The starting design is a nanobody that meets its target, a Fic family protein from Gammaproteobacteria, with all three CDR loops.

Target: MFPPPNELQSYLLNLKKTFLPCTYIRRENTLEAITIVHVELILIHPFREGNGRLSRLLADVMAVQAGFQPLDYESWTQHLEQYIAAIHAELNLNYEPMKYWVNEALKAN

Starting nanobody: EVQLVESGGGLVQPGRSLTLSCAASGFTFKFYAMGWYRQAPGKQRELVAAIIADDTNYADSVKGRFTISRDNAKNSIYLQMNSLRPEDTALYYCAKGKRPLPRYFDPNAFDYWGQGTQVTVSS

Backbone model:
Amino acid sequence: MFPPPNELQSYLLNLKKTFLPCTYIRRENTLEAITIVHVELILIHPFREGNGRLSRLLADVMAVQAGFQPLDYESWTQHLEQYIAAIHAELNLNYEPMKYWVNEALKAN
Amino acid sequence: EVQLVESGGGLVQPGRSLTLSCAASGFTFKFYAMGWYRQAPGKQRELVAAIIADDTNYADSVKGRFTISRDNAKNSIYLQMNSLRPEDTALYYCAKGKRPLPRYFDPNAFDYWGQGTQVTVSS
């Protein structure tokens, strides 16, 4: 379910207020925050194109803010169908598949 | 496991004030919308107030009298209830949102409730 156009700005502002800056002490909270923001930004689809690149860029910024390296996306490109399925799992309020893929990408410093 | 523990209910006279508290655990509190519901005997549970990030929303029957707030450092939400009326008598529940951030207003946005705290407004 996507926001109506007149509520998109409010939703994006609340996303920012809720999850940013990504300066959580615990890795588990960083993982959860990146997972939610990444999949939500893709599904909201705020731009005609480039939403995948934007969502990854923001995920990288969030990882660095939390003290990690930028994400390593190799596993996502190797398992593209499973990564795409993880995006769709959120439609049923299931973030666990995407959390798995973000965890694979989130490397320790 | 998710736990929501309400407190602060009691018997009060009309026109008086009461503050409810809800302590949350078992999830990343900051990431979720939170709310207060109430249920009077023989009636359906109704959403009284909700907070998404720092945005608040209220049922028409309580606007101007009730204020929801959250303290992310204490994993808690509060309901300040002023100018209480007999029709505010109900069991008040703290509620956790279904999703980390609701994309739009959804009266069914909450799916986990605590055990409740009783508020009785009577002379």
């Amino acid at each position: 379910m996507f926001p109506p156009p007149n509520e998109l700005q409010s939703y994006l502002l609340n996303l920012k207020k809720t999850f940013l800056p990504c300066t959580y002490i615990r890795r588990e909270n960083t993982l959860e925050a990146i997972t939610i923001v990444h999949v939500e930004l893709i599904l909201i689809h705020p731009f005609r194109e480039g939403n995948g690149r934007l969502s990854r860029l923001l995920a990288d910024v969030m990882a660095v803010q939390a003290g990690f390296q930028p994400l390593d996306y190799e596993s996502w490109t190797q398992h593209l169908e499973q990564y795409i399925a993880a995006i769709h799992a959120e439609l049923n309020l299931n973030y666990e598949p995407m959390k798995y893929w973000v965890n694979e990408a989130l490397k320790a410093n | 496991e998710v736990q929501l523990v309400e407190s602060g209910g009691g018997l009060v006279q009309p026109g008086r004030s009461l503050t409810l508290s809800c302590a949350a655990s078992g999830f990343t509190f900051k990431f979720y919308a939170m709310g207060w519901y109430r249920q009077a005997p023989g009636k359906q549970r109704e959403l009284v107030a909700a907070i998404i990030a720092d945005d608040t929303n209220y049922a028409d029957s309580v606007k101007g009298r009730f204020t929801i707030s959250r303290d992310n450092a204490k994993n808690s939400i509060y309901l300040q209830m002023n100018s209480l009326r007999p029709e505010d008598t109900a069991l008040y529940y703290c509620a956790k949102g279904k999703r980390p951030l609701p994309r739009y207003f959804d009266p069914n946005a909450f799916d986990y409730w605590g055990q409740g705290t009783q508020v009785t407004v009577s002379s």

Numbering is sequential along each chain, without an antibody scheme. CDR1 sits near target F19 and E32, while CDR2 lies along helical target residues N14 and K17. CDR3 combines hydrophobic contacts with salt bridges to target E40 and E90. All complexes here are modeled, and the outcomes are predictions drawn from them, not measurements.

Each trial changes the current lead, the best nanobody so far.

## Trial 1: D55F

Q: In CDR2, D55 hydrogen-bonds to target N14. What does D55F do?

A: The calculation strongly disfavors it and cannot place the nanobody reliably. A bulky ring unable to hydrogen-bond probably suits this polar spot poorly.

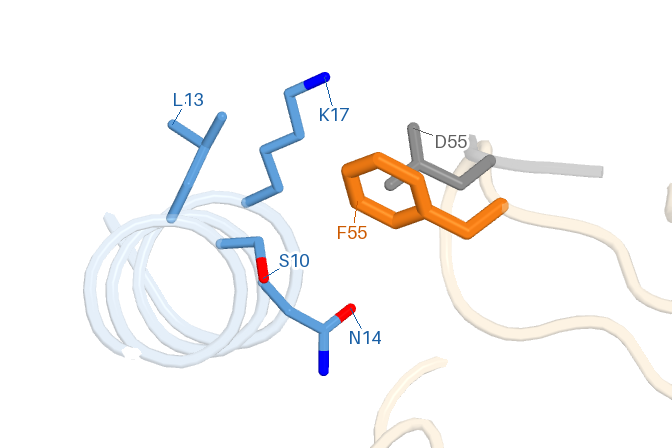
D55F near target S10, N14 and K17, with the old side chain gray, the new one orange and target residues blue. These views use one predicted model apiece and draw its polar contacts as dashes; the discussion ignores those that don't recur across predictions.

## Trial 2: F31S and Y104R

Q: F31 in CDR1 nestles against target F19, Y24, E32 and A33, and Y104 in CDR3 touches target M1. How do F31S and Y104R fare?

A: The pair is predicted to bind far worse, and its placement is uncertain. Losing the F31 ring is a plausible cause, though either change could contribute.

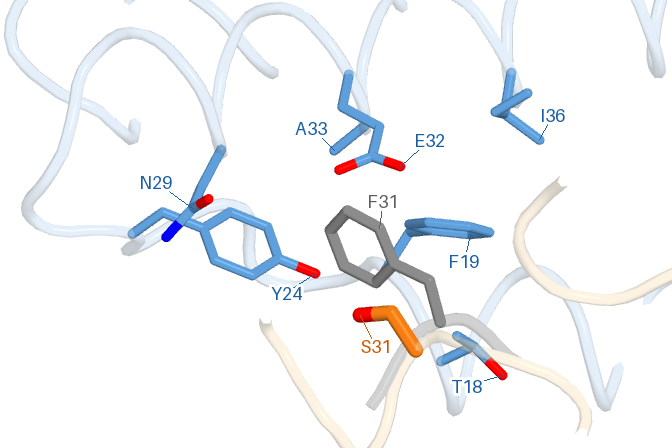
F31S among target F19, Y24, E32 and A33.

## Trial 3: F31L and R103L

Q: R103 in CDR3 touches target P3 and Y11 and forms salt bridges with target E40 and E90. What if R103L accompanies F31L, beside target F19 and Y24?

A: They are heavily disfavored, and no dependable complex emerges. Leucine offers neither ring nor charge, and either loss may matter.

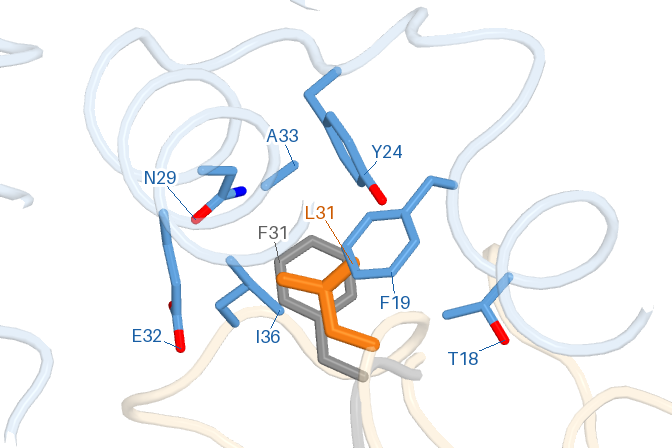
F31L beside target F19, Y24 and I36.

## Trial 4: F31R

Q: The target residues touching F31 include the acidic E32. What about F31R alone?

A: Predicted binding is far worse, with no trustworthy arrangement to inspect. The largely hydrophobic patch apparently prefers a ring to a charge.

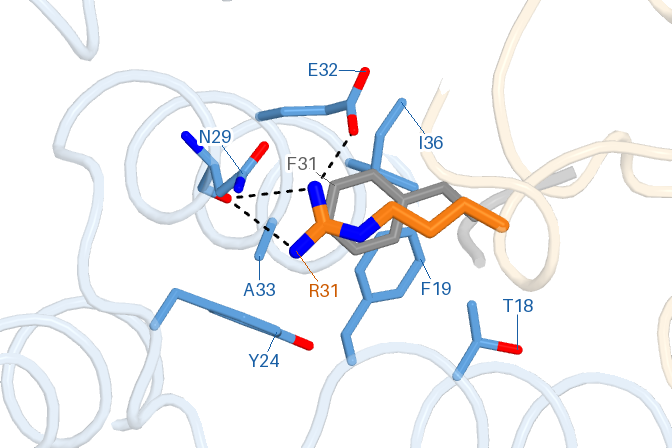
F31R near target F19, Y24 and E32.

## Trial 5: T28L and R103F

Q: T28 in CDR1 hydrogen-bonds to target E32, and R103 pairs with target E40 and E90. What follows from T28L and R103F?

A: The calculation disfavors them. L28 rests against target N29 and E32, and F103 against target M1, F2, P3 and Y11. This packing seemingly fails to repay the lost polar bonds.

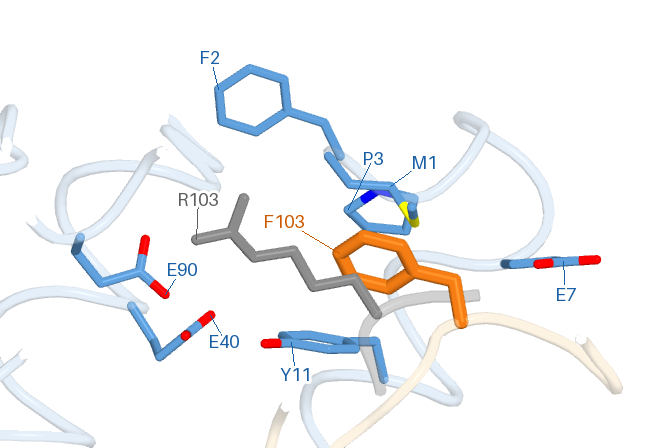
R103F with target M1, F2, P3, Y11, E40 and E90.

## Trial 6: R99I

Q: R99 in CDR3 also pairs with target E40 and E90, and touches target L93. How does R99I compare?

A: Predicted binding is about the same, so the current lead stays. I99 contacts target L93 and Y95, perhaps offsetting the loss of the salt bridges and of T28's bond to target E32.

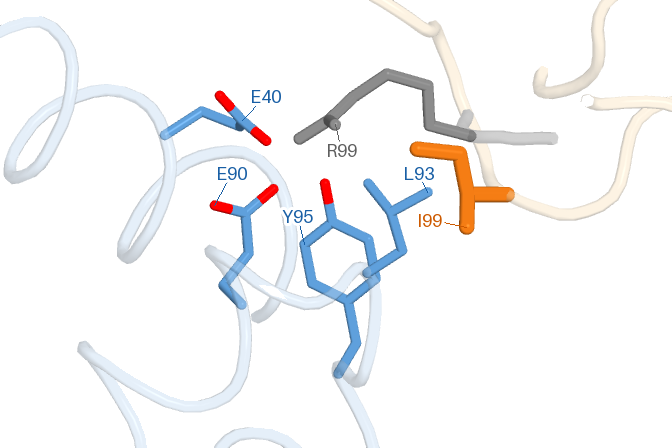
R99I amid target E40, E90, L93 and Y95.

## Trial 7: P102I

Q: P102 in CDR3 only grazes target Y11. What does P102I do?

A: The calculation is essentially indifferent, and the change is dropped. I102 finds no lasting contact. R103 gains a salt bridge to target E7 while A53 and D55 let go of target N14, possibly an even trade.

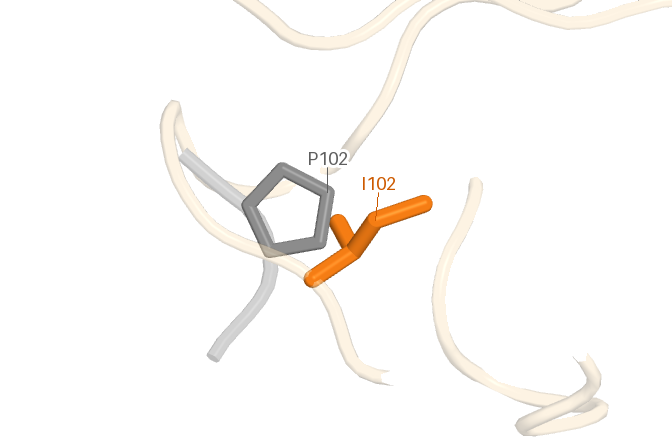
P102I, with no target residue near enough to draw.

## Trial 8: I52L and A53I

Q: In CDR2, I52 brushes target N14 and A53 sits against it. What about I52L with A53I?

A: This design is predicted to bind worse. Both new side chains contact target N14, and I53 also reaches target K17 and T18. Extra hydrophobic bulk may be unwelcome on this polar surface.

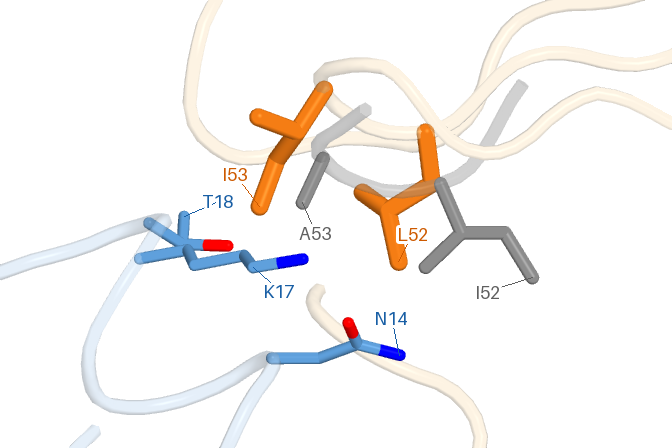
I52L and A53I beside target N14, K17 and T18.

## Trial 9: L101F

Q: L101 in CDR3 lies against target Y11, N14 and L15. How does L101F fare?

A: It is favored by the calculation and becomes the current lead. The ring keeps those contacts and adds target T18, F19, I36 and E40. Fuller packing probably outweighs what T28 and F31 lose at target E32 and A33.

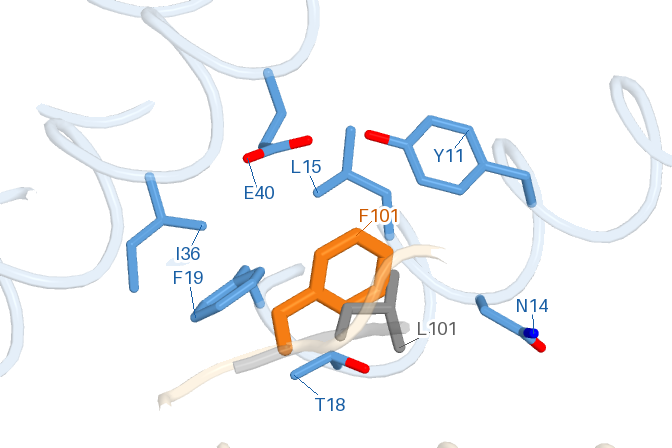
L101F among target Y11, L15, F19 and I36.

## Trial 10: K30W and F101N

Q: K30 in CDR1 leans on target T18, and F101 fills the site around target L15 and F19. What do K30W and F101N do?

A: Predicted binding is much worse, and the model settles on no clear placement. Asparagine may be too polar for its site, or tryptophan too large.

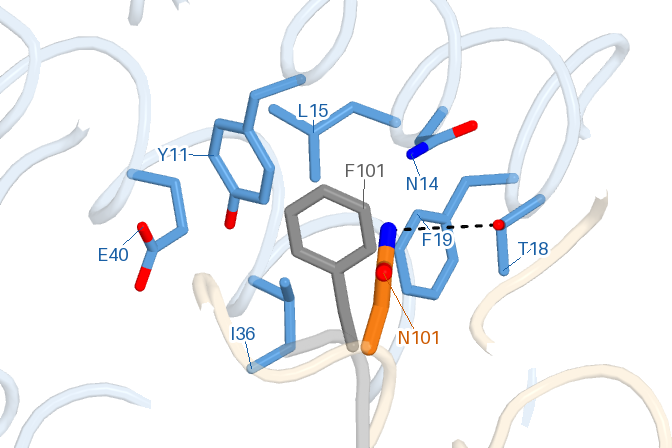
F101N near target Y11, L15, F19 and I36.

## Trial 11: D55E

Q: D55 now hydrogen-bonds to target S10 and N14. What happens when D55E lengthens it?

A: The change is strongly disfavored. E55 keeps both partners, but I52 loses target N14 and F101 loses target I36, while F31 and Y32 gain target A33 and E32, respectively. These shifts do not explain so large a drop.

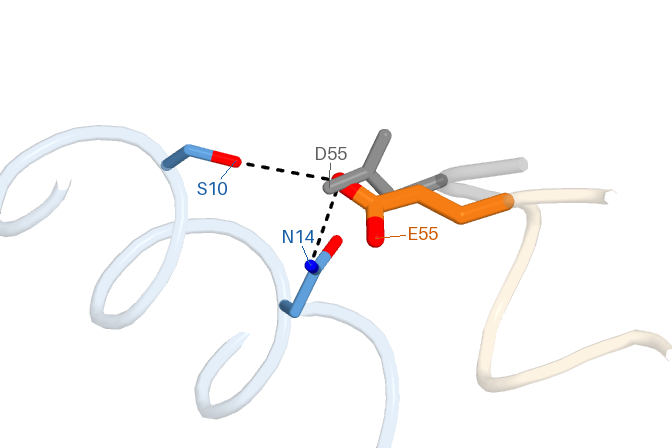
D55E beside target S10 and N14.

## Trial 12: K30S and F101I

Q: K30 touches target T18, as does F101, which also reaches target F19 and I36. How do K30S and F101I compare?

A: Together they are predicted to bind better, giving a new current lead. S30 only skims target T18, and I101 holds target Y11, N14, L15 and T18. T28 and F31 recover target E32 and A33, so the smaller side chains may let CDR1 settle.

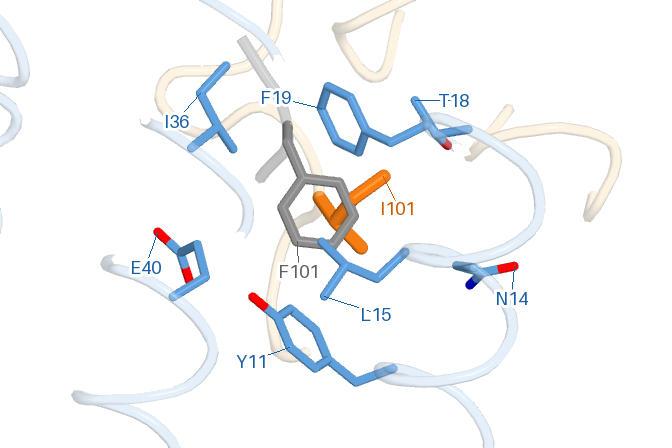
F101I with target Y11, N14, L15 and T18.

## Trial 13: K98L and I101Y

Q: K98 in CDR3 lies along target L93, and I101 against target Y11 and L15. What about K98L with I101Y?

A: The calculation sharply disfavors the pair. L98 nearly loses target L93. Y101 contacts target Y11, N14, L15 and F19 and hydrogen-bonds to the Y11 backbone. Accommodating a hydroxyl could be costly, as could the looser contact at 98.

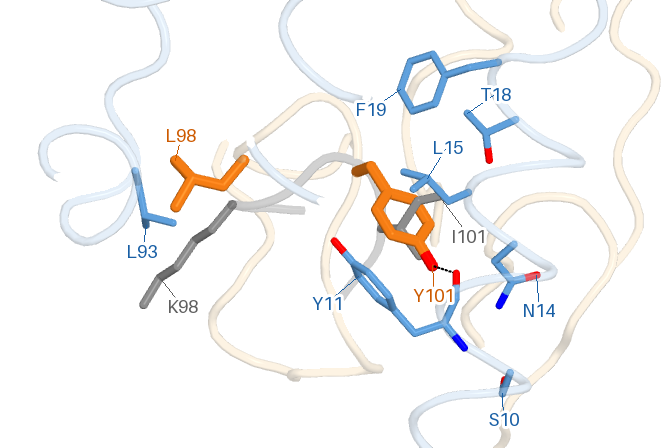
I101Y and K98L with target Y11, L15, F19 and L93.

## Trial 14: D55A and D106G

Q: D55 now forms a salt bridge with target K17, while D106 in CDR3 has no regular partner. What do D55A and D106G do?

A: They are predicted to bind worse. A55 merely brushes target N14 and G106 stays unengaged, making the lost polar contact a likely factor.

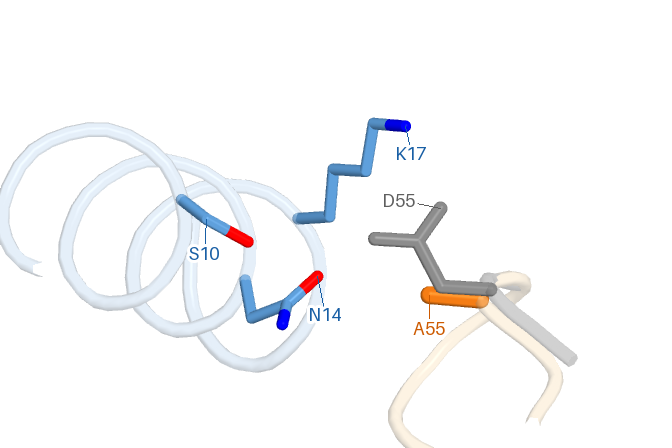
D55A near target S10, N14 and K17.

## Trial 15: D55E and Y104K

Q: With D55 paired to target K17 and Y104 against target M1, how do D55E and Y104K fare?

A: The pair is favored and enters the current lead. The nanobody shifts: E55 hydrogen-bonds to target N14, K104 grazes target E7, and R103 trades target Y11 and E40 for P4 and E7. Since D55E alone is disfavored in trial 11, its effect probably depends on its surroundings, or Y104K outweighs it.

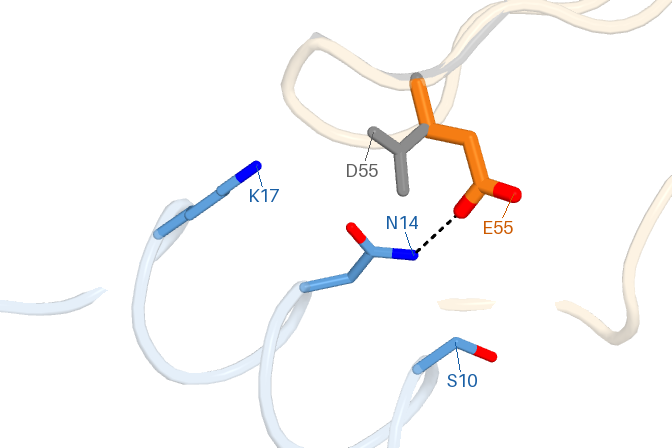
D55E alongside target S10, N14 and K17.

## Trial 16: G97A and R103P

Q: G97 in CDR3 makes no persistent target contact, and R103 engages target P4 and E7. What follows from G97A and R103P?

A: Predicted binding is better, and both join the current lead. A97 stays off the target, P103 meets target F2 and P4, and K104 settles against target E7. Both changes restrict the backbone and may steady the loop.

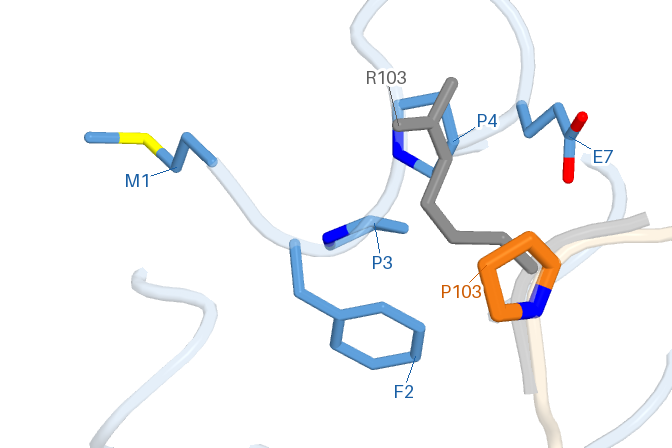
R103P beside target F2, P4 and E7.

## Trial 17: K104N

Q: K104 rests on target E7, with a backbone hydrogen bond to it. What does K104N do?

A: It is disfavored by the calculation. N104 still touches and hydrogen-bonds to target E7, but despite gains elsewhere, R99 loses target F2 and P103 loses target F2 and P4. Lysine may help hold the loop near the target's N-terminus.

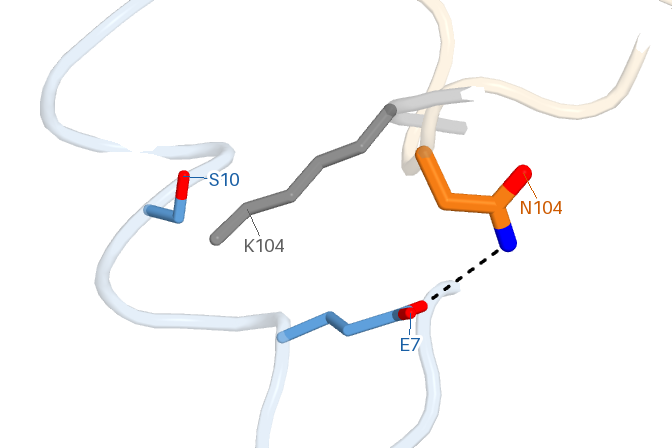
K104N near target E7 and S10.

## What this target wants

The best design comes from trial 16 and is predicted to bind far better than the start, with a confidently modeled interface. It carries K30S, D55E, G97A, L101I, R103P and Y104K.

Final nanobody: EVQLVESGGGLVQPGRSLTLSCAASGFTFSFYAMGWYRQAPGKQRELVAAIIADETNYADSVKGRFTISRDNAKNSIYLQMNSLRPEDTALYYCAKAKRPIPPKFDPNAFDYWGQGTQVTVSS

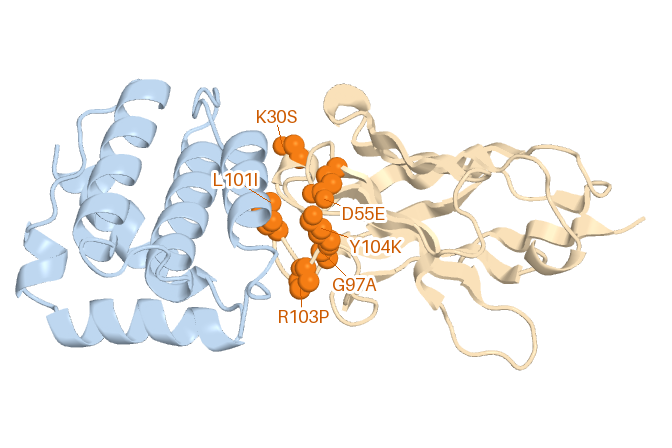
The final complex, with the target pale blue, the nanobody pale orange and side chains that differ from the start as orange spheres.

The predictions favor a hydrophobic center: aromatic F31 against target F19 and Y24, P100 against target I36 and Y95, and isoleucine or phenylalanine at nanobody position 101 against target Y11 and L15.

Around it, favored designs keep polar partners: T28 for target E32, D54 for target K17, and an acidic residue at 55 near target N14, its preferred length depending on context. K98 and R99 cover target L93, though R99's salt bridges appear replaceable. P103 and K104 suit target F2, P4 and E7.

The calculations argue against replacing F31, adding hydrophobic bulk to CDR2 and, less certainly, putting polar groups at 101. Extra contacts alone do not guarantee better predicted binding.